# Designing an antibody Fv against DnaA from Deinococcus: a review of the trials

The target is the chromosomal replication initiator protein DnaA from Deinococcus, possibly a single domain of it.

Target sequence: MTAQHDEPSALRALWEALPSVEARAGCPLTLSAQLRPGGTITAEVIMPDAHYSFDRAMTISAALQDAVRPFGVDLDVEVDSDMARPPFTQG

Starting antibody Fv, heavy (H:) and light (L:) variable chains: VH: EVQLVQSGAEVKKPGSSVKVSCKASGYTFTSYAMHWVRQAPGQSLEWIGYIAPQSGNTDYNQKFKNRATLTVDNPTNTAYMELSSLRSEDTAFYYCVNSNRYIDYWGQGTLVTVSS VL: DIQLTQSPSTLSASVGDRVTITCRASESLGSASRNRLTWFQQKPGKAPKLLMYAASTLESGVPSRFSGSGSGTEFTLTISSLQPDDFATYYCQQRRNFFLSFGQGTKVEVK

In silico complex, binder last:
Amino acid sequence: MTAQHDEPSALRALWEALPSVEARAGCPLTLSAQLRPGGTITAEVIMPDAHYSFDRAMTISAALQDAVRPFGVDLDVEVDSDMARPPFTQG
Amino acid sequence: EVQLVQSGAEVKKPGSSVKVSCKASGYTFTSYAMHWVRQAPGQSLEWIGYIAPQSGNTDYNQKFKNRATLTVDNPTNTAYMELSSLRSEDTAFYYCVNSNRYIDYWGQGTLVTVSS
Amino acid sequence: DIQLTQSPSTLSASVGDRVTITCRASESLGSASRNRLTWFQQKPGKAPKLLMYAASTLESGVPSRFSGSGSGTEFTLTISSLQPDDFATYYCQQRRNFFLSFGQGTKVEVK
Repeated sequence: MTAQHDEPSALRALWEALPSVEARAGCPLTLSAQLRPGGTITAEVIMPDAHYSFDRAMTISAALQDAVRPFGVDLDVEVDSDMARPPFTQG
Repeated sequence: EVQLVQSGAEVKKPGSSVKVSCKASGYTFTSYAMHWVRQAPGQSLEWIGYIAPQSGNTDYNQKFKNRATLTVDNPTNTAYMELSSLRSEDTAFYYCVNSNRYIDYWGQGTLVTVSS
Repeated sequence: DIQLTQSPSTLSASVGDRVTITCRASESLGSASRNRLTWFQQKPGKAPKLLMYAASTLESGVPSRFSGSGSGTEFTLTISSLQPDDFATYYCQQRRNFFLSFGQGTKVEVK
């Protein structure tokens, strides 16, 4: 039984990877994810602003991509901080 | 205050290379990507790529992947964009852009003119 | 990659007119609560100036006649009553997967 795109298993694998990704990041992460029409999973990861950097965001994104790759499902992930305020006010 | 100060205008011949600098101040340089964007006169803005200063990781718009090289010098908070094999269509204003979660800070622009 | 298409490409208007500019994305730009669509204003010979972020949040110092709306694949920038300072080119922009995408621009001209 060979599945090229097994979206339910990919979504589960994404959630199951979260604890190890959190351990690597050194901070709690909030994940939200949904399956889109056409079979892509879209995900948003929120991390505390104090821990945020572009390199950390790239690392988290890559780890989540690796987790879903075996299931043949595209993952569109964005990593952001929990700060919603405009960047210019924080100089 | 965040400031991005770019090197001065350049005039280049086809086939040569150009290297534009961008000196940053007012924020932790190594925590945020530096993007490069260009705009030919009268044309739309075009993303060239980014560099993550801490790791040195880069990624490029496929259009520029074989000709653009992005580097940083972390001790001086300076980013560089080098574009090789210049053509007349590379005539443009080149901008460095501080990338955090939103695009907020742009350099003043560097005009690169490529004339035969 | 996300393509952003603006309409119209050029818009002729008079002072006092209500102006609406549309930006359409080839794919959804994330959830409604986390829109990453940005609007810039650019005048000739100058770097683009940030106008709005998060689709609808005005940058500090931007007049309240500017407003933004939209989610998913369609976003609008509205100028409720055009002023002489508003004749410029407007761009939408989005960051996704560590890359930037820009609309082709909308030039707002006199008349």

Structures and outcomes alike are computed, not measured: each change in binding reflects how a structure prediction model rates that variant's interface. Residues are numbered sequentially along each chain, and those without a prefix belong to the target.

## 1. H:S55L, L:S31N and L:F98I

This trial makes three swaps in the starting design, the first incumbent: H:S55L in CDR-H2, L:S31N in CDR-L1 and L:F98I in CDR-L3. The triple variant is predicted to bind far worse, so the incumbent stays.

In the incumbent, H:S55 hydrogen-bonds to D55, L:S31 only grazes E44, and L:F98 nestles against F54, A57, M58 and S61. The variant gives no placement reliable enough to read new contacts from. Leucine cannot replace serine's polar side-chain bond, and isoleucine lacks phenylalanine's ring; either loss may contribute, but the trial does not separate them.

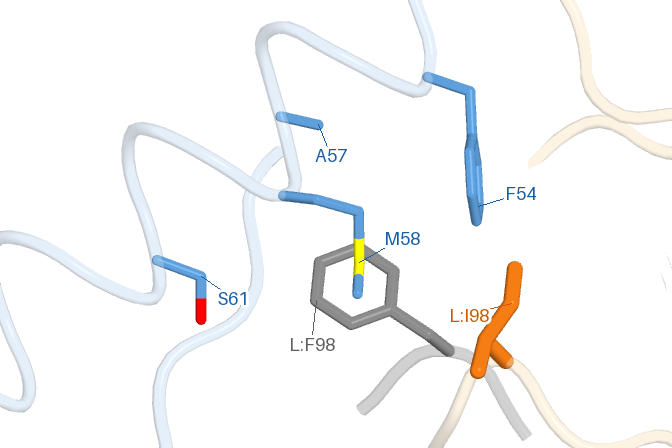
L:F98I beside F54, A57, M58 and S61, with the old side chain in gray, the new one in orange and the target's residues in blue. Here and below, any dashes link polar atoms that lie close in one sampled model; the text goes by what most predictions agree on, which may be fewer bonds.

## 2. H:Y32T, H:A33L and H:S55I

Two swaps fall in CDR-H1, H:Y32T and H:A33L, and one in CDR-H2, H:S55I. By the score the combination is far inferior to the incumbent, which is kept.

Before the change, H:Y32 lightly touches F54, H:A33 lies against the same phenylalanine, and H:S55 bonds to D55. Again the model offers no dependable pose for the variant. Leucine is much bulkier than alanine, so crowding near F54 is a plausible inference, though the lost serine could matter as much.

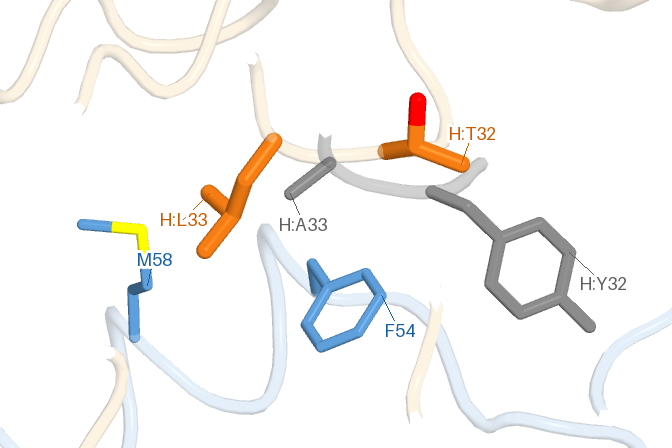
H:A33L and H:Y32T beside F54 and M58.

## 3. L:S31L

A single CDR-L1 swap, L:S31L, is tested here. It ranks about level with the incumbent and is not carried forward.

Serine and leucine both make only slight contact with E44. Trading a small polar side chain for a larger greasy one therefore changes little at the interface, which probably explains the flat result. On this evidence, the position has little influence on predicted binding.

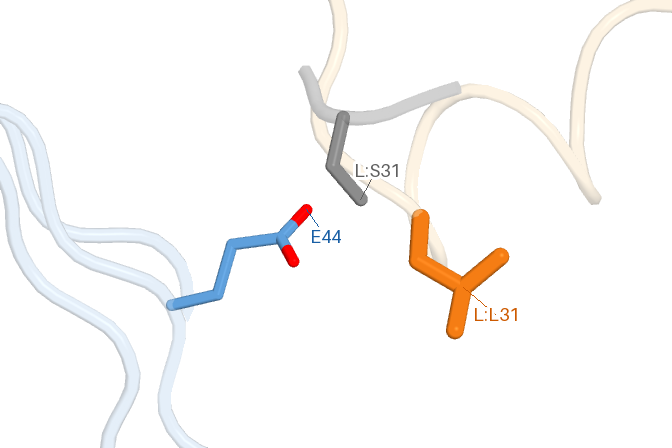
L:S31L near E44, with the old binder laid onto the new pose.

## 4. H:S55R, L:R34S and L:R96N

The swaps are H:S55R in CDR-H2, L:R34S in CDR-L1 and L:R96N in CDR-L3. Together they are computed to be strongly unfavorable, and the incumbent is unchanged.

L:R34 sits against E44 and I46, while L:R96 forms a salt bridge with D76 and also lies against E78. H:S55 supplies its usual hydrogen bond to D55. The variant's placement is too uncertain to interpret. Removing two positive charges from an acidic stretch of the target likely hurts, but the share of each swap is unknown.

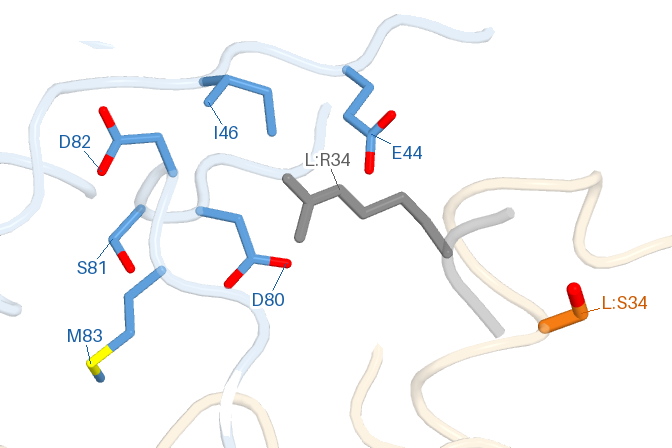
L:R34S beside E44, I46, D80, S81, D82 and M83, with the variant laid onto the earlier design's pose.

## 5. H:S31E, H:A33G and L:L29F

Here CDR-H1 takes H:S31E and H:A33G, and CDR-L1 takes L:L29F. The trio is predicted to bind better, and all three swaps carry forward in a new incumbent.

H:E31 preserves the backbone-to-backbone hydrogen bond with F54 that H:S31 made. H:G33 touches F54 less than alanine did, and position L:29 has no lasting target contact before or after. The binder also settles differently: H:A52 and H:Q54 now rest against D55, H:Q54 adds a backbone hydrogen bond to it, and L:E27 no longer sits near the like-charged D76. Relief of that repulsion may help, but no single swap can claim the gain.

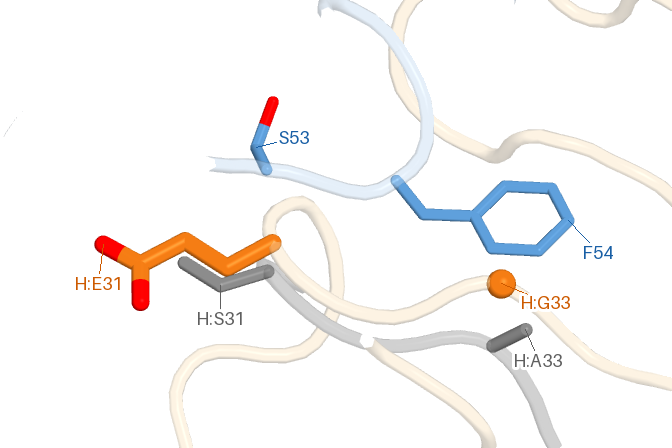
H:S31E and H:A33G beside S53 and F54.

## 6. H:Y32T, L:R34P and L:T57I

This trial combines H:Y32T in CDR-H1, L:R34P in CDR-L1 and L:T57I in CDR-L2. The result ranks lower than the incumbent, which remains in place.

H:Y32 lightly touches F54 and F88; threonine retains only the F54 touch. L:R34 rests against E44, whereas proline loses that contact, and L:57 is uninvolved in either version. Salt bridges from H:R101 to D80 and from H:D104 to R85 also disappear, as does L:Y53's contact with R85. Fewer charged pairings offer a reasonable explanation, without showing which swap causes their loss.

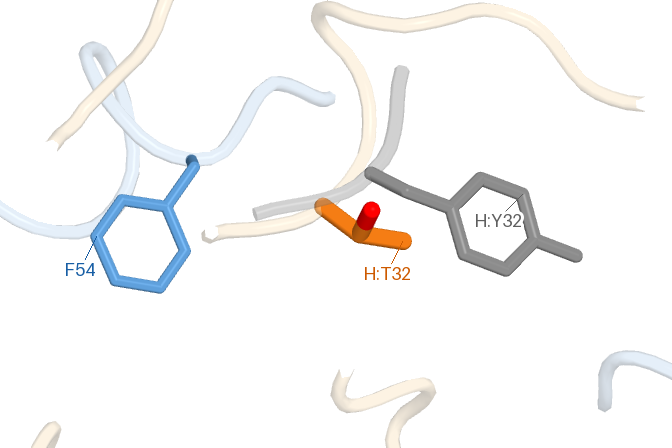
H:Y32T near F54, with the old binder laid onto the new pose.

## 7. L:S33Y, L:R34A and L:N97L

All three swaps are in the light chain: L:S33Y and L:R34A in CDR-L1, and L:N97L in CDR-L3. The set is predicted to diminish binding, so none is retained.

L:N97's side chain hydrogen-bonds to the backbone of V77. Leucine instead lies against A57 and V79, while its backbone bonds to E78. L:Y33 and L:A34 hold no stable contact, ending the earlier touches on E44. The pose moves, bringing H:E1 and H:V2 to the target's tail at T89 and G91, but H:R101 loses its salt bridge with D80 and its bond to the M83 backbone. The new greasy contacts apparently do not repay the lost polar ones.

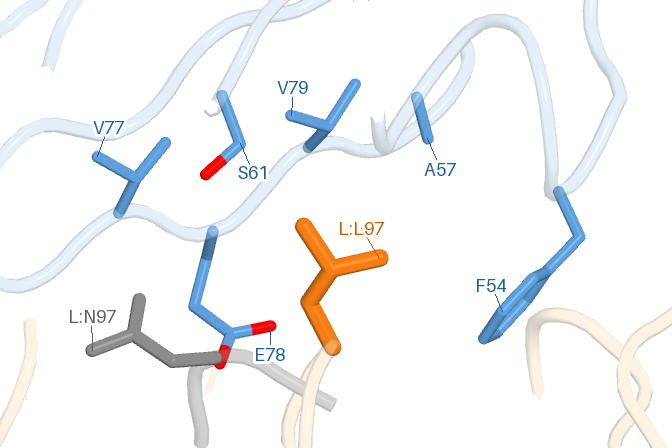
L:N97L beside F54, A57, S61, V77, E78 and V79, with the old binder laid onto the new pose.

## 8. H:S55D

One CDR-H2 swap, H:S55D, stands alone. It is predicted to bind far worse, leaving the incumbent as it was.

H:S55 hydrogen-bonds to D55 through both its backbone and its side chain. With aspartate, the model reaches no trustworthy arrangement. The likely reason is repulsion, since the swap places a second negative charge beside D55. This trial isolates the position: here the change at H:55 alone is enough to spoil the prediction.

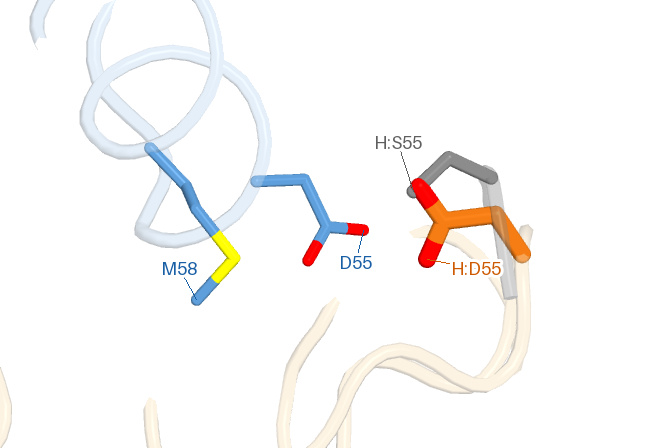
H:S55D beside D55 and M58.

## 9. L:R95L

The only swap is L:R95L, in CDR-L3. It is computed to be unfavorable, and arginine stays.

L:R95 forms a salt bridge with E78; leucine merely brushes that residue. Nearby arginines partly compensate, with L:R34 pairing with D80 and L:R96 with E78. Yet H:D104 loses its salt bridge with R85, and the contacts of H:A52 with D55 and L:R36 with E78 also go. An uncharged side chain cannot pair with E78, which probably accounts for at least part of the decline.

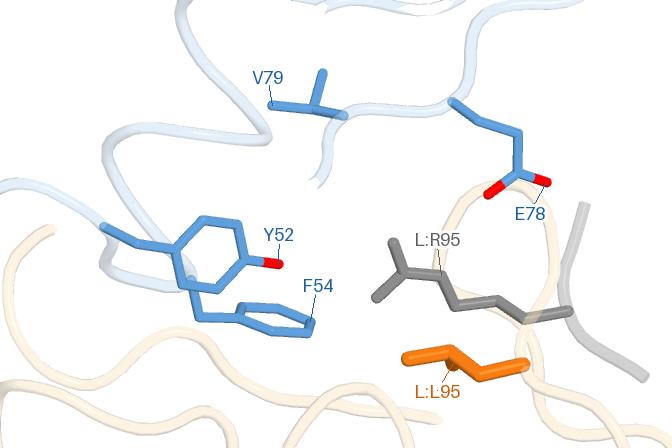
L:R95L beside Y52, F54, E78 and V79.

## 10. L:E59Q

A single CDR-L2 swap, L:E59Q, removes a negative charge. The variant is superior by the score and becomes the incumbent, carrying L:E59Q alongside the earlier swaps.

L:E59 forms a salt bridge with R85. Glutamine gives that up, rests against P87 and uses its side chain to hydrogen-bond to the F88 backbone. As the pose adjusts, H:E31 pairs with R85, while H:D104 moves from R85 to P87 and the F88 backbone. H:R101 loses contacts with S81 and M83. A neutral polar side chain seems to suit this stretch of the tail better than a charged one.

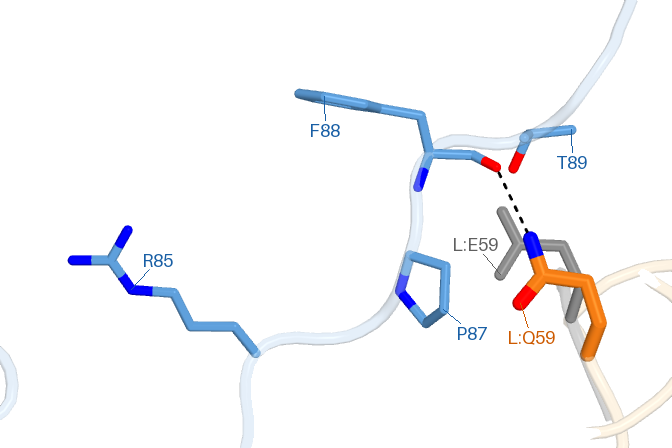
L:E59Q beside R85, P87, F88 and T89.

## 11. H:S99F, L:F29R and L:F98I

The swaps are H:S99F in CDR-H3, L:F29R in CDR-L1 and L:F98I in CDR-L3. This combination ranks far lower, and the incumbent holds.

H:S99 lightly meets F54. L:F29, now in contact, lies against T42 and D76, and L:F98 keeps its place among F54, A57, M58 and S61. No reliable pose emerges for the variant. Loss of the aromatic ring at L:98 is one possible cause, but the two other changes keep that unproven.

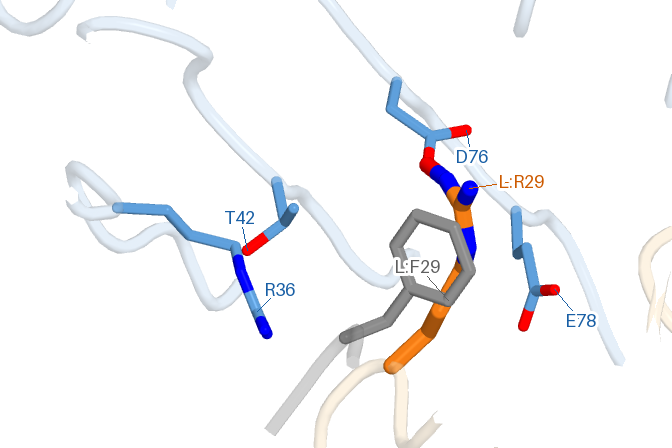
L:F29R beside the target's R36, T42, D76 and E78.

## 12. H:E31K, H:R101K and L:S28N

This trial places H:E31K in CDR-H1, H:R101K in CDR-H3 and L:S28N in CDR-L1. The set is predicted to boost binding, and all three swaps join the incumbent.

H:E31 pairs with R85. H:K31 instead forms a salt bridge with D49, and its side chain hydrogen-bonds to the backbones of D49 and Y52; the backbone link to F54 survives. H:K101 gives up arginine's salt bridge with D80 but still rests against it, and its side chain bonds to the backbones of S81 and M83. L:N28 lies against the target's R36 and adds a backbone hydrogen bond to it. The positive charge of H:K31 plausibly suits D49, though the gain belongs to the set.

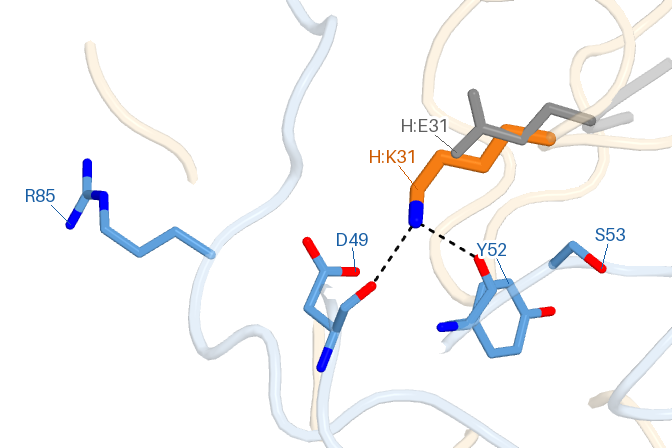
H:E31K beside D49, Y52, S53 and R85.

## 13. H:Y105D, L:N35Y and L:S60R

The three swaps are H:Y105D in CDR-H3, L:N35Y in CDR-L1 and L:S60R in CDR-L2. Predicted binding is essentially unchanged, so the incumbent stays.

H:Y105 rests against F88 and Q90, contacts that aspartate loses. L:R60 gains a place against F88, where serine had no steady role, while L:35 stays at the edge of E44 with either side chain. H:A52 also leaves D55. The new F88 contact may offset the losses, but the trial cannot establish such a balance.

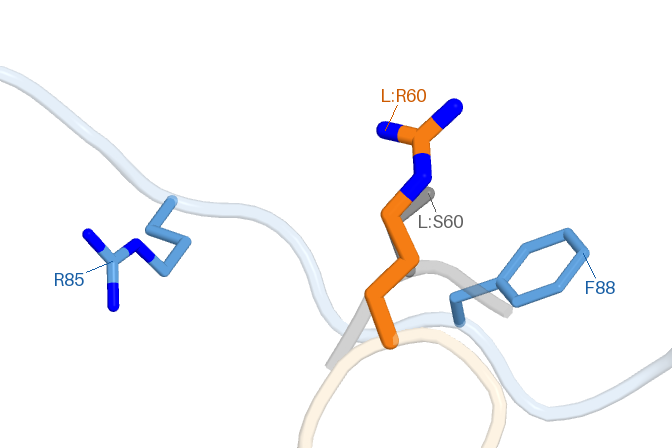
L:S60R beside R85 and F88.

## 14. H:T30I, H:I51M and H:K101R

All the swaps are in the heavy chain: H:T30I in CDR-H1, H:I51M in CDR-H2 and H:K101R in CDR-H3. The variant is predicted to bind far worse, and the incumbent is retained.

H:R101 still lies against D80 and bonds to the S81 backbone, but loses lysine's bond to M83. H:I30 no longer reaches S53, and H:M51 drops a slight touch on F54. H:K31 loses its bond to the Y52 backbone and H:A52 its contact with D55, while L:R36 gains a salt bridge with E78. These modest changes do not explain so large a drop.

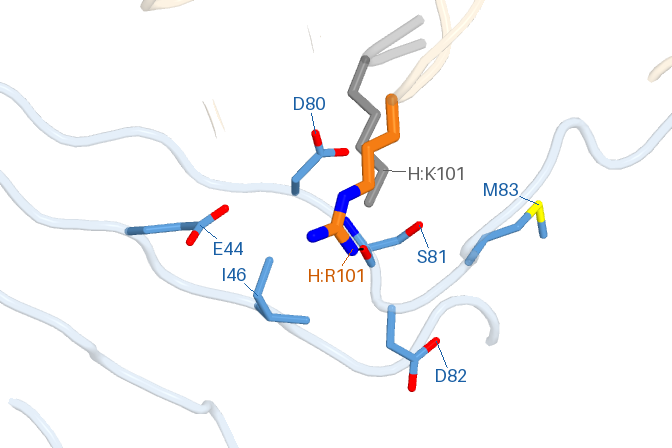
H:K101R beside E44, I46, D80, S81, D82 and M83.

## 15. H:G33L, H:Y102A and L:N97G

The swaps are H:G33L in CDR-H1, H:Y102A in CDR-H3 and L:N97G in CDR-L3. Together they rank far below the incumbent, which stands.

H:G33 lightly touches F54. H:Y102 rests against M83, R85 and P86, with a side-chain bond to the M83 backbone. L:N97 bonds to D76 and to the backbones of V77 and E78. The variant has no dependable pose. Alanine and glycine cannot supply the lost side-chain contacts, a likely but unseparated cause.

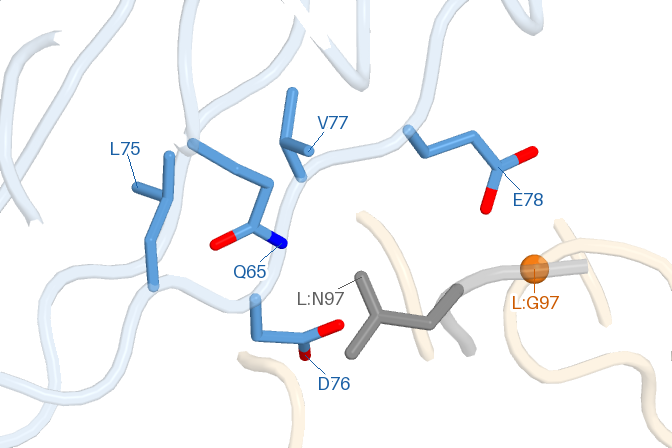
L:N97G beside Q65, L75, D76, V77 and E78.

## The resulting design

The overall best is the design from trial 12. It differs from the start by H:S31K, H:A33G, H:R101K, L:S28N, L:L29F and L:E59Q, and is predicted to bind far better.

Final antibody Fv, heavy and light variable chains: VH: EVQLVQSGAEVKKPGSSVKVSCKASGYTFTKYGMHWVRQAPGQSLEWIGYIAPQSGNTDYNQKFKNRATLTVDNPTNTAYMELSSLRSEDTAFYYCVNSNKYIDYWGQGTLVTVSS VL: DIQLTQSPSTLSASVGDRVTITCRASENFGSASRNRLTWFQQKPGKAPKLLMYAASTLQSGVPSRFSGSGSGTEFTLTISSLQPDDFATYYCQQRRNFFLSFGQGTKVEVK

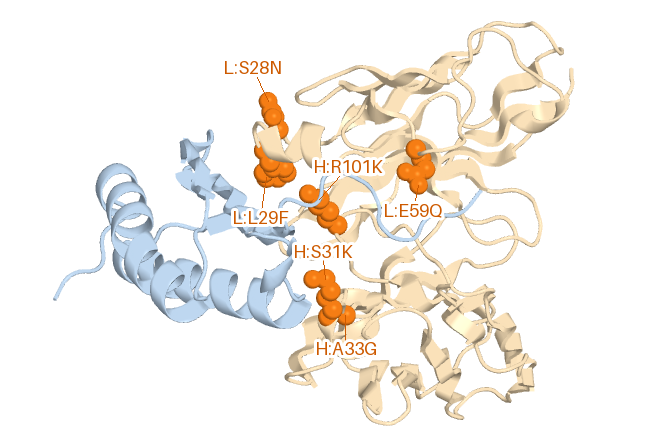
The whole final complex, with the target in pale blue, the binder in pale orange and the side chains that differ from the start as orange spheres.

## What this target wants from a binder

The predictions favor a small polar residue at H:55, beside D55. Serine is the best option tried; aspartate fails alone, and leucine, isoleucine and arginine fail in combinations. At H:33, near F54, glycine appears in the best design, while leucine appears only in far weaker sets.

Against the acidic strands, keep L:R95, whose loss alone weakens the prediction. L:R96 also pairs with D76, but its replacement was tested only in company. Lysine at H:31 looks well matched to D49, and lysine at H:101 reaches the S81 and M83 backbones; neither benefit is isolated.

Keep phenylalanine at L:98 for the F54, A57, M58 and S61 surface, and asparagine at L:97 for D76 and V77. Both recommendations rest on combined swaps. Near the tail, glutamine at L:59 is favored over glutamate on its own evidence, and H:Y102 is worth keeping for M83, R85 and P86, more tentatively.

Avoid added negative charge beside D55, bulk at H:33 and the loss of positive charge facing E78. L:31 appears more permissive, since serine and leucine score alike there.